Student: The target is Rof, a transcriptional antiterminator from Pseudomonadota, and the binder is a nanobody.

The target sequence: MSETPYAPIPCAQHERLEFAALTGQWLEVKIDGQKQRLRPLDVYTREGAEWLRAETDGGEALTLRLDRLVLAEDA

The starting nanobody: EVQLVESGGGLVQPGGSLTLSCAASGSTGSIDGMAWYRQAPGKKRELVAGIFEGGKLDYMDSVKGRFTISRDNAKNSVYLQMNSLRAEDTAVYYCAAEPLAHYFATFYWGQGTLVTVSS

Where do they meet?

Tutor: The site lies mostly on the target's strands, including L41, D42, Y44, R46, W51, R53 and the stretch from G59 to R65, along with a loop near its N-terminus. The nanobody's CDR3 loop pairs with that stretch, backbone to backbone. Numbering is sequential along each chain, with no antibody scheme. All the structures here are modelled, and the effects on binding are computed from them, not measured.

Student: With the starting nanobody as the baseline, what does Y103→L do?

Tutor: Y103, in CDR3, hydrogen-bonds to the target's T4, rests against T4, R65 and R68, and pairs with the backbone of R65. The change is expected to hurt. The mutant has no reliable pose, but leucine lacks both the hydroxyl and the flat ring, which probably suit this polar, arginine-lined spot.

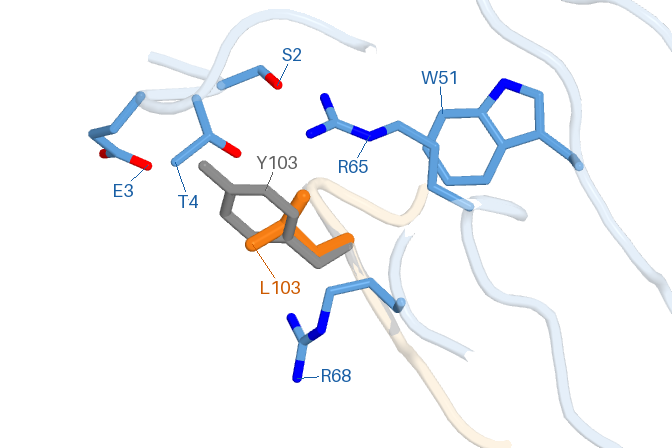
Y103→L near target T4, R65 and R68, with the old side chain gray, the new one orange and target residues blue. Throughout, dashed lines are the polar contacts of just the one model drawn; a bond that most other predictions lack is treated as absent in the text.

Student: What about A105→L?

Tutor: This CDR3 alanine makes a main-chain hydrogen bond with the target's T63. Computed binding goes down sharply. No dependable placement emerges, though I suspect that the paired backbones leave too little room for leucine.

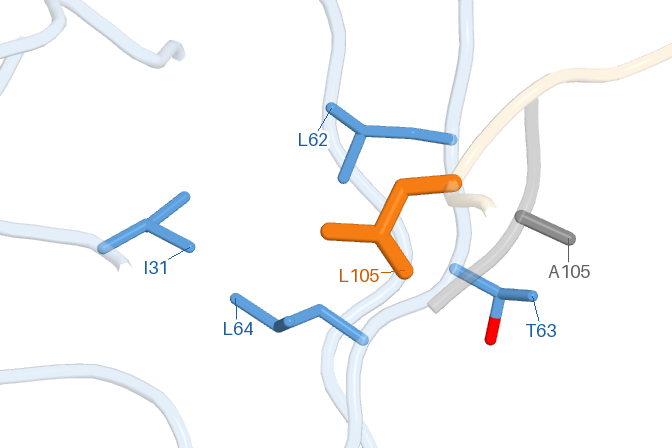
A105→L laid onto the baseline's pose, with target I31, L62, T63 and L64.

Student: And a polar residue there, A105→Q?

Tutor: It replaces the same alanine opposite target T63, and is predicted to destabilize the complex greatly. Its contacts are uncertain. Since greasy and polar replacements both fare badly, size is the likelier problem.

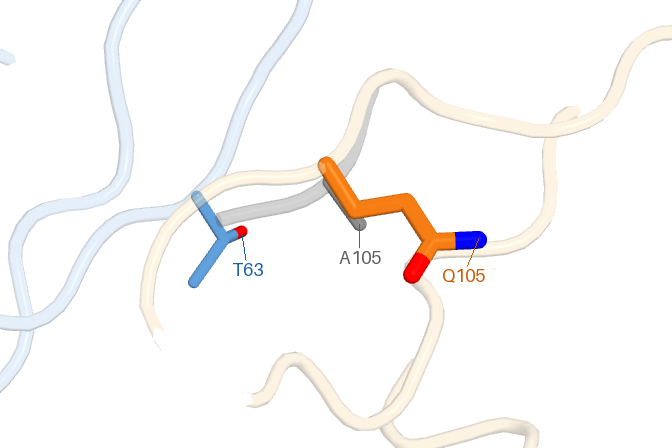
A105→Q beside target T63.

Student: What happens next door with T106→W?

Tutor: T106 only grazes the target's A61 and L62. The predicted effect is strongly negative, with no trustworthy pose. A bulky indole may crowd the paired strands, or the loop may miss threonine's preference for an extended backbone.

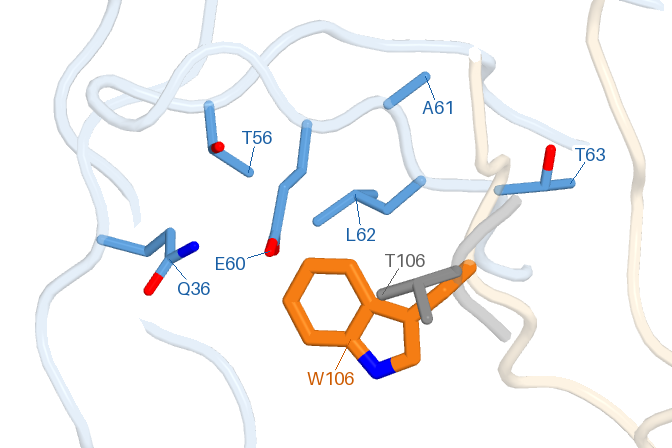
T106→W among target Q36, T56, E60, A61, L62 and T63.

Student: In CDR2, how does F52→Y fare?

Tutor: F52 lies against the target's R53, and the change is expected to hurt badly. The mutant cannot be placed with confidence. Tyrosine adds only a hydroxyl, so perhaps the ring's tip has neither space nor a partner for one.

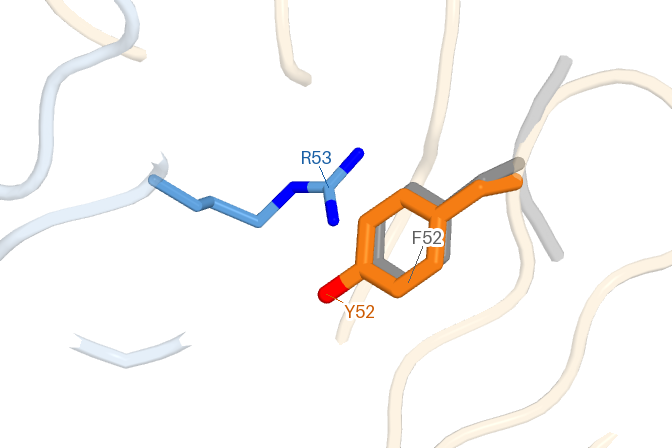
F52→Y beside target R53.

Student: Back in CDR3, what about T106→I?

Tutor: Again the threonine is in light contact with target A61 and L62. Computed binding goes down, though less than with tryptophan, and the pose is unresolved. Isoleucine keeps the branched shape, so branching alone seems insufficient. Threonine's hydroxyl or smaller size may matter.

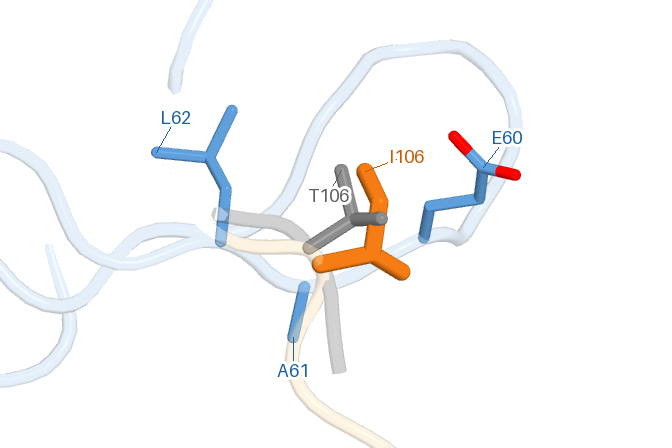
T106→I with target E60, A61 and L62.

Student: What does F104→T do?

Tutor: F104, also in CDR3, leans on the target's L62 and L64. This change is predicted to stabilize the complex, and the mutant becomes the baseline. T104 keeps only the L64 contact, so the contacts don't explain the gain. Threonine may favor the extended shape that its neighbors need for backbone pairing.

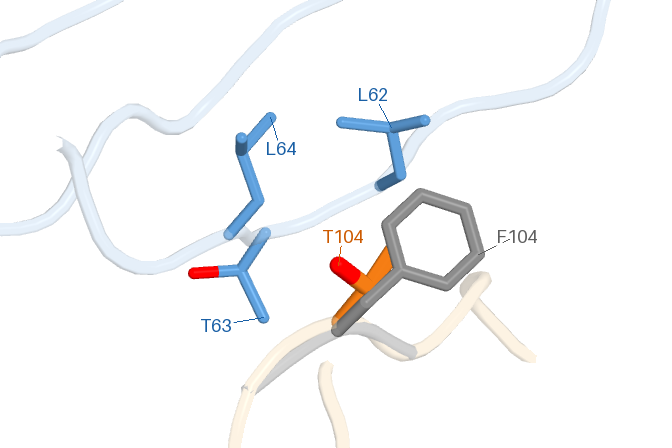
F104→T with target L62, T63 and L64.

Student: With T104 in place, how does F52→Y come out?

Tutor: F52 still sits against target R53, and the predicted effect is again strongly negative. There is no reliable pose here either. The repeat suggests a local difficulty with the hydroxyl, independent of binder position 104.

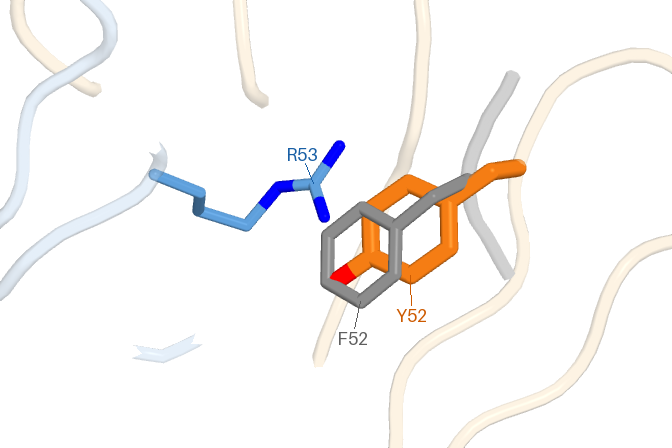
F52→Y laid onto the baseline's pose, with target R53.

Student: And E98→W?

Tutor: E98, in CDR3, forms a salt bridge with the target's R53 and touches T63. Computed binding drops steeply. The new contacts are unknown, but tryptophan cannot supply the negative charge that complements the arginine, and its bulk probably adds to the cost.

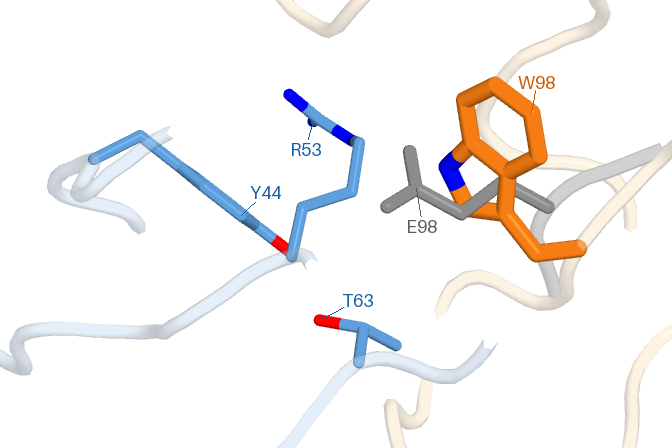
E98→W laid onto the baseline's pose, with target Y44, R53 and T63.

Student: What comes of F107→Y?

Tutor: This CDR3 phenylalanine nestles against target R53, A61 and L62, and its backbone pairs with that of A61. The change is predicted to destabilize the complex severely, leaving no convincing pose. One plausible reason is that the hydroxyl would have to shed water in a snug space without gaining a partner.

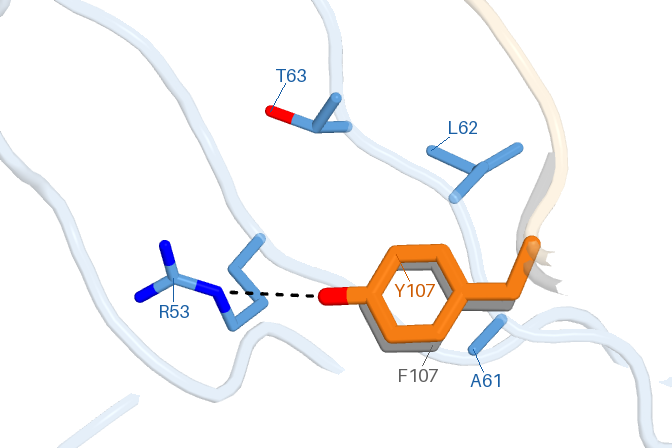
F107→Y with target R53, A61, L62 and T63.

Student: What about reversing a charge with D58→K?

Tutor: D58, in CDR2, has no consistent contact with the target. The change is expected to help, and it joins T104 in the baseline. K58 hydrogen-bonds to the backbone of target L41. Lysine has the reach and the donor group that aspartate lacks, and its charge may also suit the target's neighboring D42.

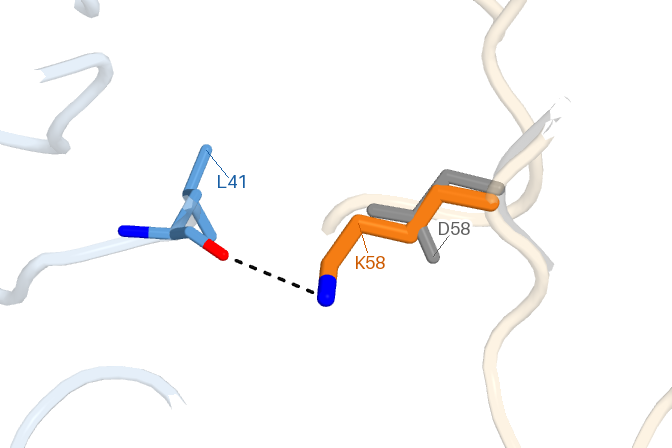
D58→K beside target L41.

Student: How does P99→S do?

Tutor: P99, in CDR3, just brushes target T63. Computed binding falls a long way, and the mutant's placement is uncertain. So faint a contact hardly explains that. Proline restricts the backbone, so it may hold the loop in shape for binding.

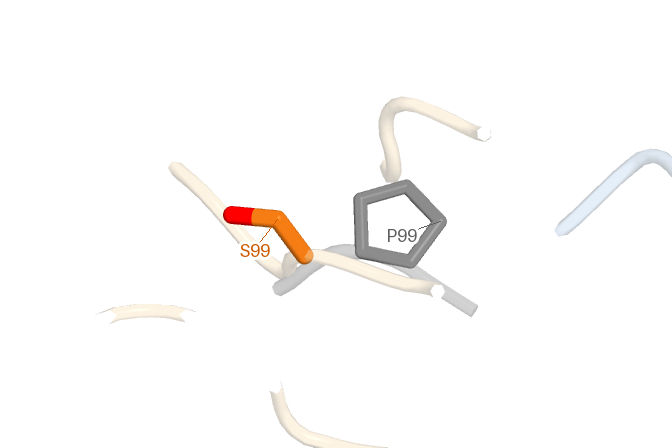
P99→S, with no target residue close enough to be drawn.

Student: And a smaller residue in CDR2, F52→T?

Tutor: This removes the ring lying on target R53. The predicted effect is large and negative, with no dependable structure to inspect. Threonine probably cannot cover the arginine as a flat ring does. Taken with tyrosine, this points to a preference for a plain aromatic side chain.

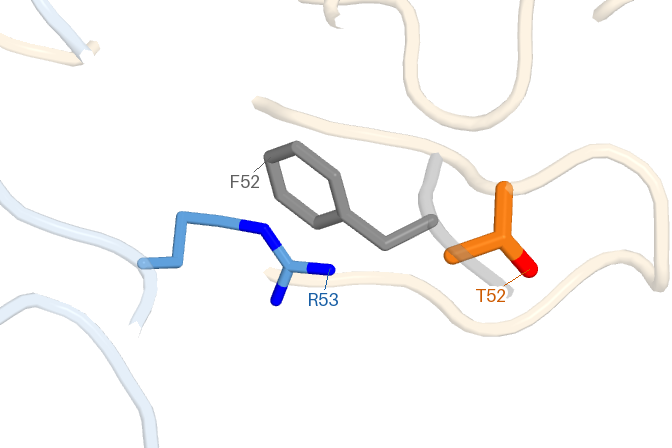
F52→T laid onto the baseline's pose, with target R53.

Student: In CDR1, what does D32→N do?

Tutor: D32 forms a salt bridge with target R46 in the starting design, but in the current baseline it only skims Y44 and R46. Computed binding goes up, so N32 is carried forward with K58 and T104. It lightly touches target Y44, R46 and R53. Elsewhere, the binder's Y37 gains a hydrogen bond to target E55, while the binder's F107 loses its contact with R53. The benefit may come from a small resettling of the interface, since the asparagine's own contacts explain little.

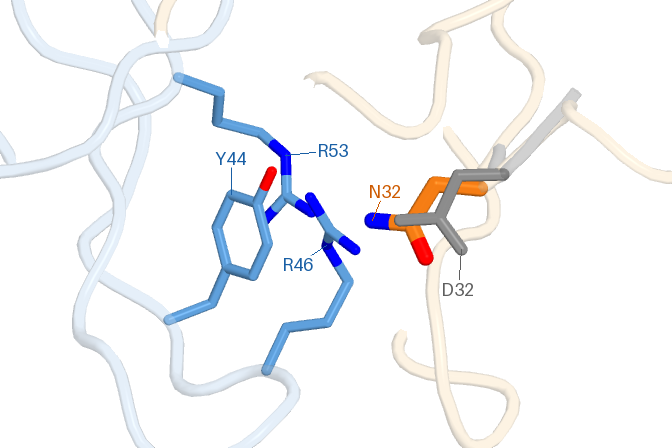
D32→N with target Y44, R46 and R53.

Student: What about A101→V?

Tutor: A101, in CDR3, sits against the target's W51, and its backbone hydrogen-bonds to R46. The change is expected to hurt a great deal. Valine keeps both interactions, so the contacts don't account for the result. Its extra methyl groups might crowd W51 or strain the loop.

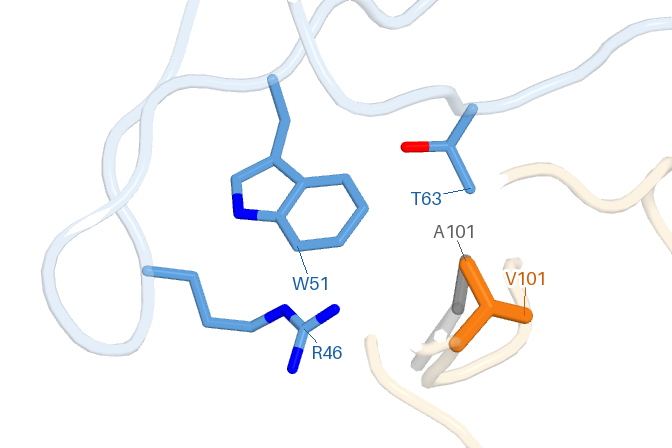
A101→V with target R46, W51 and T63.

Student: How does F107→M fare?

Tutor: F107 now rests on target A61 and L62, still paired with the backbone of A61. Methionine is predicted to destabilize the complex markedly, and no clear pose results. Hydrophobicity alone seems inadequate, perhaps because a flexible chain fills the space less well than a rigid ring.

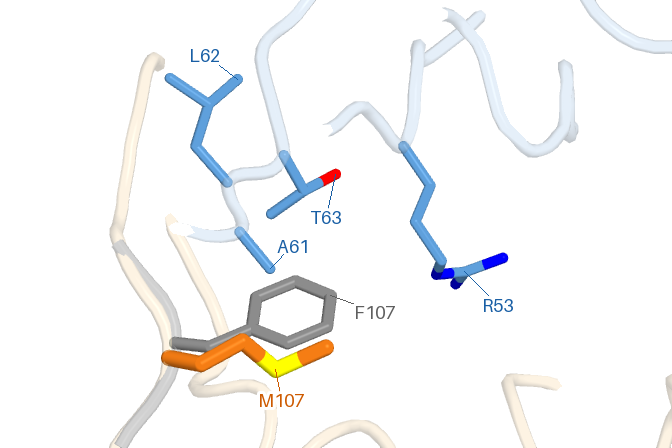
F107→M with target R53, A61, L62 and T63.

Student: And T104→Y?

Tutor: T104 touches target L64. Computed binding is essentially unchanged, so the baseline keeps threonine. Y104 spreads across target I31, L62 and L64, yet the wider contact brings no clear gain. A ring is evidently tolerated here, so the earlier gain from replacing phenylalanine is unlikely to be simple relief of crowding. Tyrosine's packing may offset the loss of threonine's backbone preference.

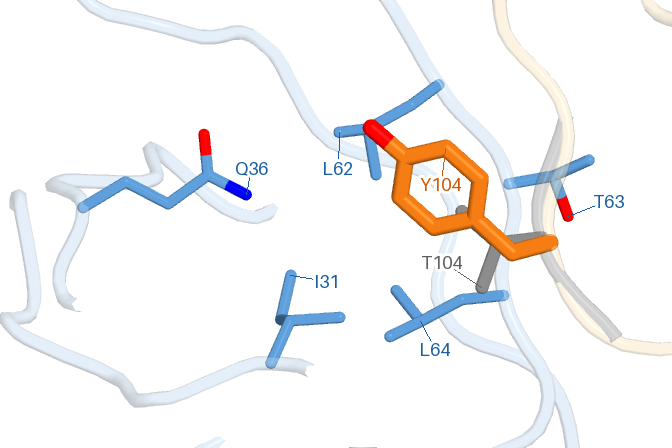
T104→Y with target I31, Q36, L62, T63 and L64.

Student: What does F107→A do?

Tutor: It takes away the ring that meets target A61 and L62, and the predicted effect is strongly negative. A107 retains the backbone bond to A61 but loses the packing. Other binder residues shift too: Y37 loses its bond to target E55, K44 approaches the like-charged target R37, K56 touches target D42, and E98 trades packing for a hydrogen bond at target T63. The ring probably helps seat the whole interface, which backbone pairing alone does not seem to achieve.

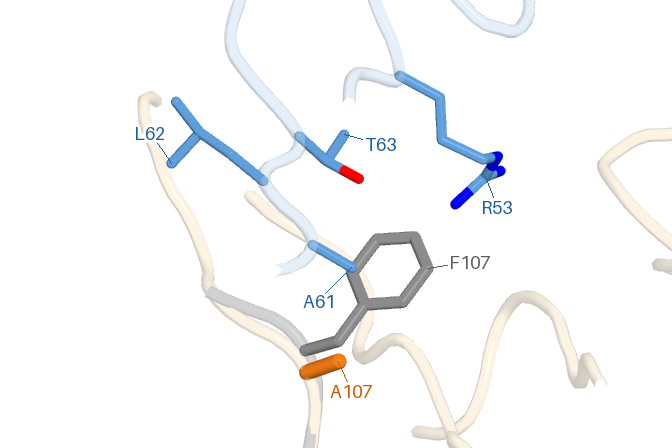
F107→A with target R53, A61, L62 and T63.

Student: Which design comes out best overall?

Tutor: The one carrying D32→N, D58→K and F104→T, whose predicted binding is far better than the starting nanobody's.

Its sequence: EVQLVESGGGLVQPGGSLTLSCAASGSTGSINGMAWYRQAPGKKRELVAGIFEGGKLKYMDSVKGRFTISRDNAKNSVYLQMNSLRAEDTAVYYCAAEPLAHYTATFYWGQGTLVTVSS

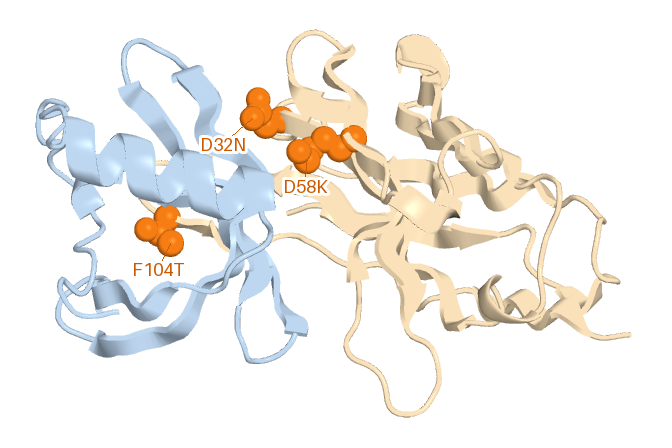
The whole final complex, with the target pale blue, the binder pale orange and the side chains that differ from the start as orange spheres.

Student: So what does this target want from a binder?

Tutor: The predictions favor a CDR3 that lies along the target's strand, with the backbones of Y103, A105 and F107 bonded to target R65, T63 and A61. They prefer tyrosine at 103, phenylalanine at 107 and small alanines at 101 and 105. P99 and T106 are worth keeping despite their faint contacts. Position 104 is more permissive, with threonine and tyrosine about equal.

Around the target's R53, they favor the binder's acidic E98 and the plain ring of F52, with neutral asparagine over aspartate at 32. Lysine at 58 reaches the backbone of target L41. The binder's framework also takes part in the modelled complex, with Y37, K44, R45 and W109 meeting target E55, D57, G59 and E60, though no mutant tests them.

The predictions argue against enlarging binder positions 101, 105 or 106, putting leucine at 103, tryptophan at 98 or serine at 99, and either removing the ring or adding a hydroxyl at 52 or 107.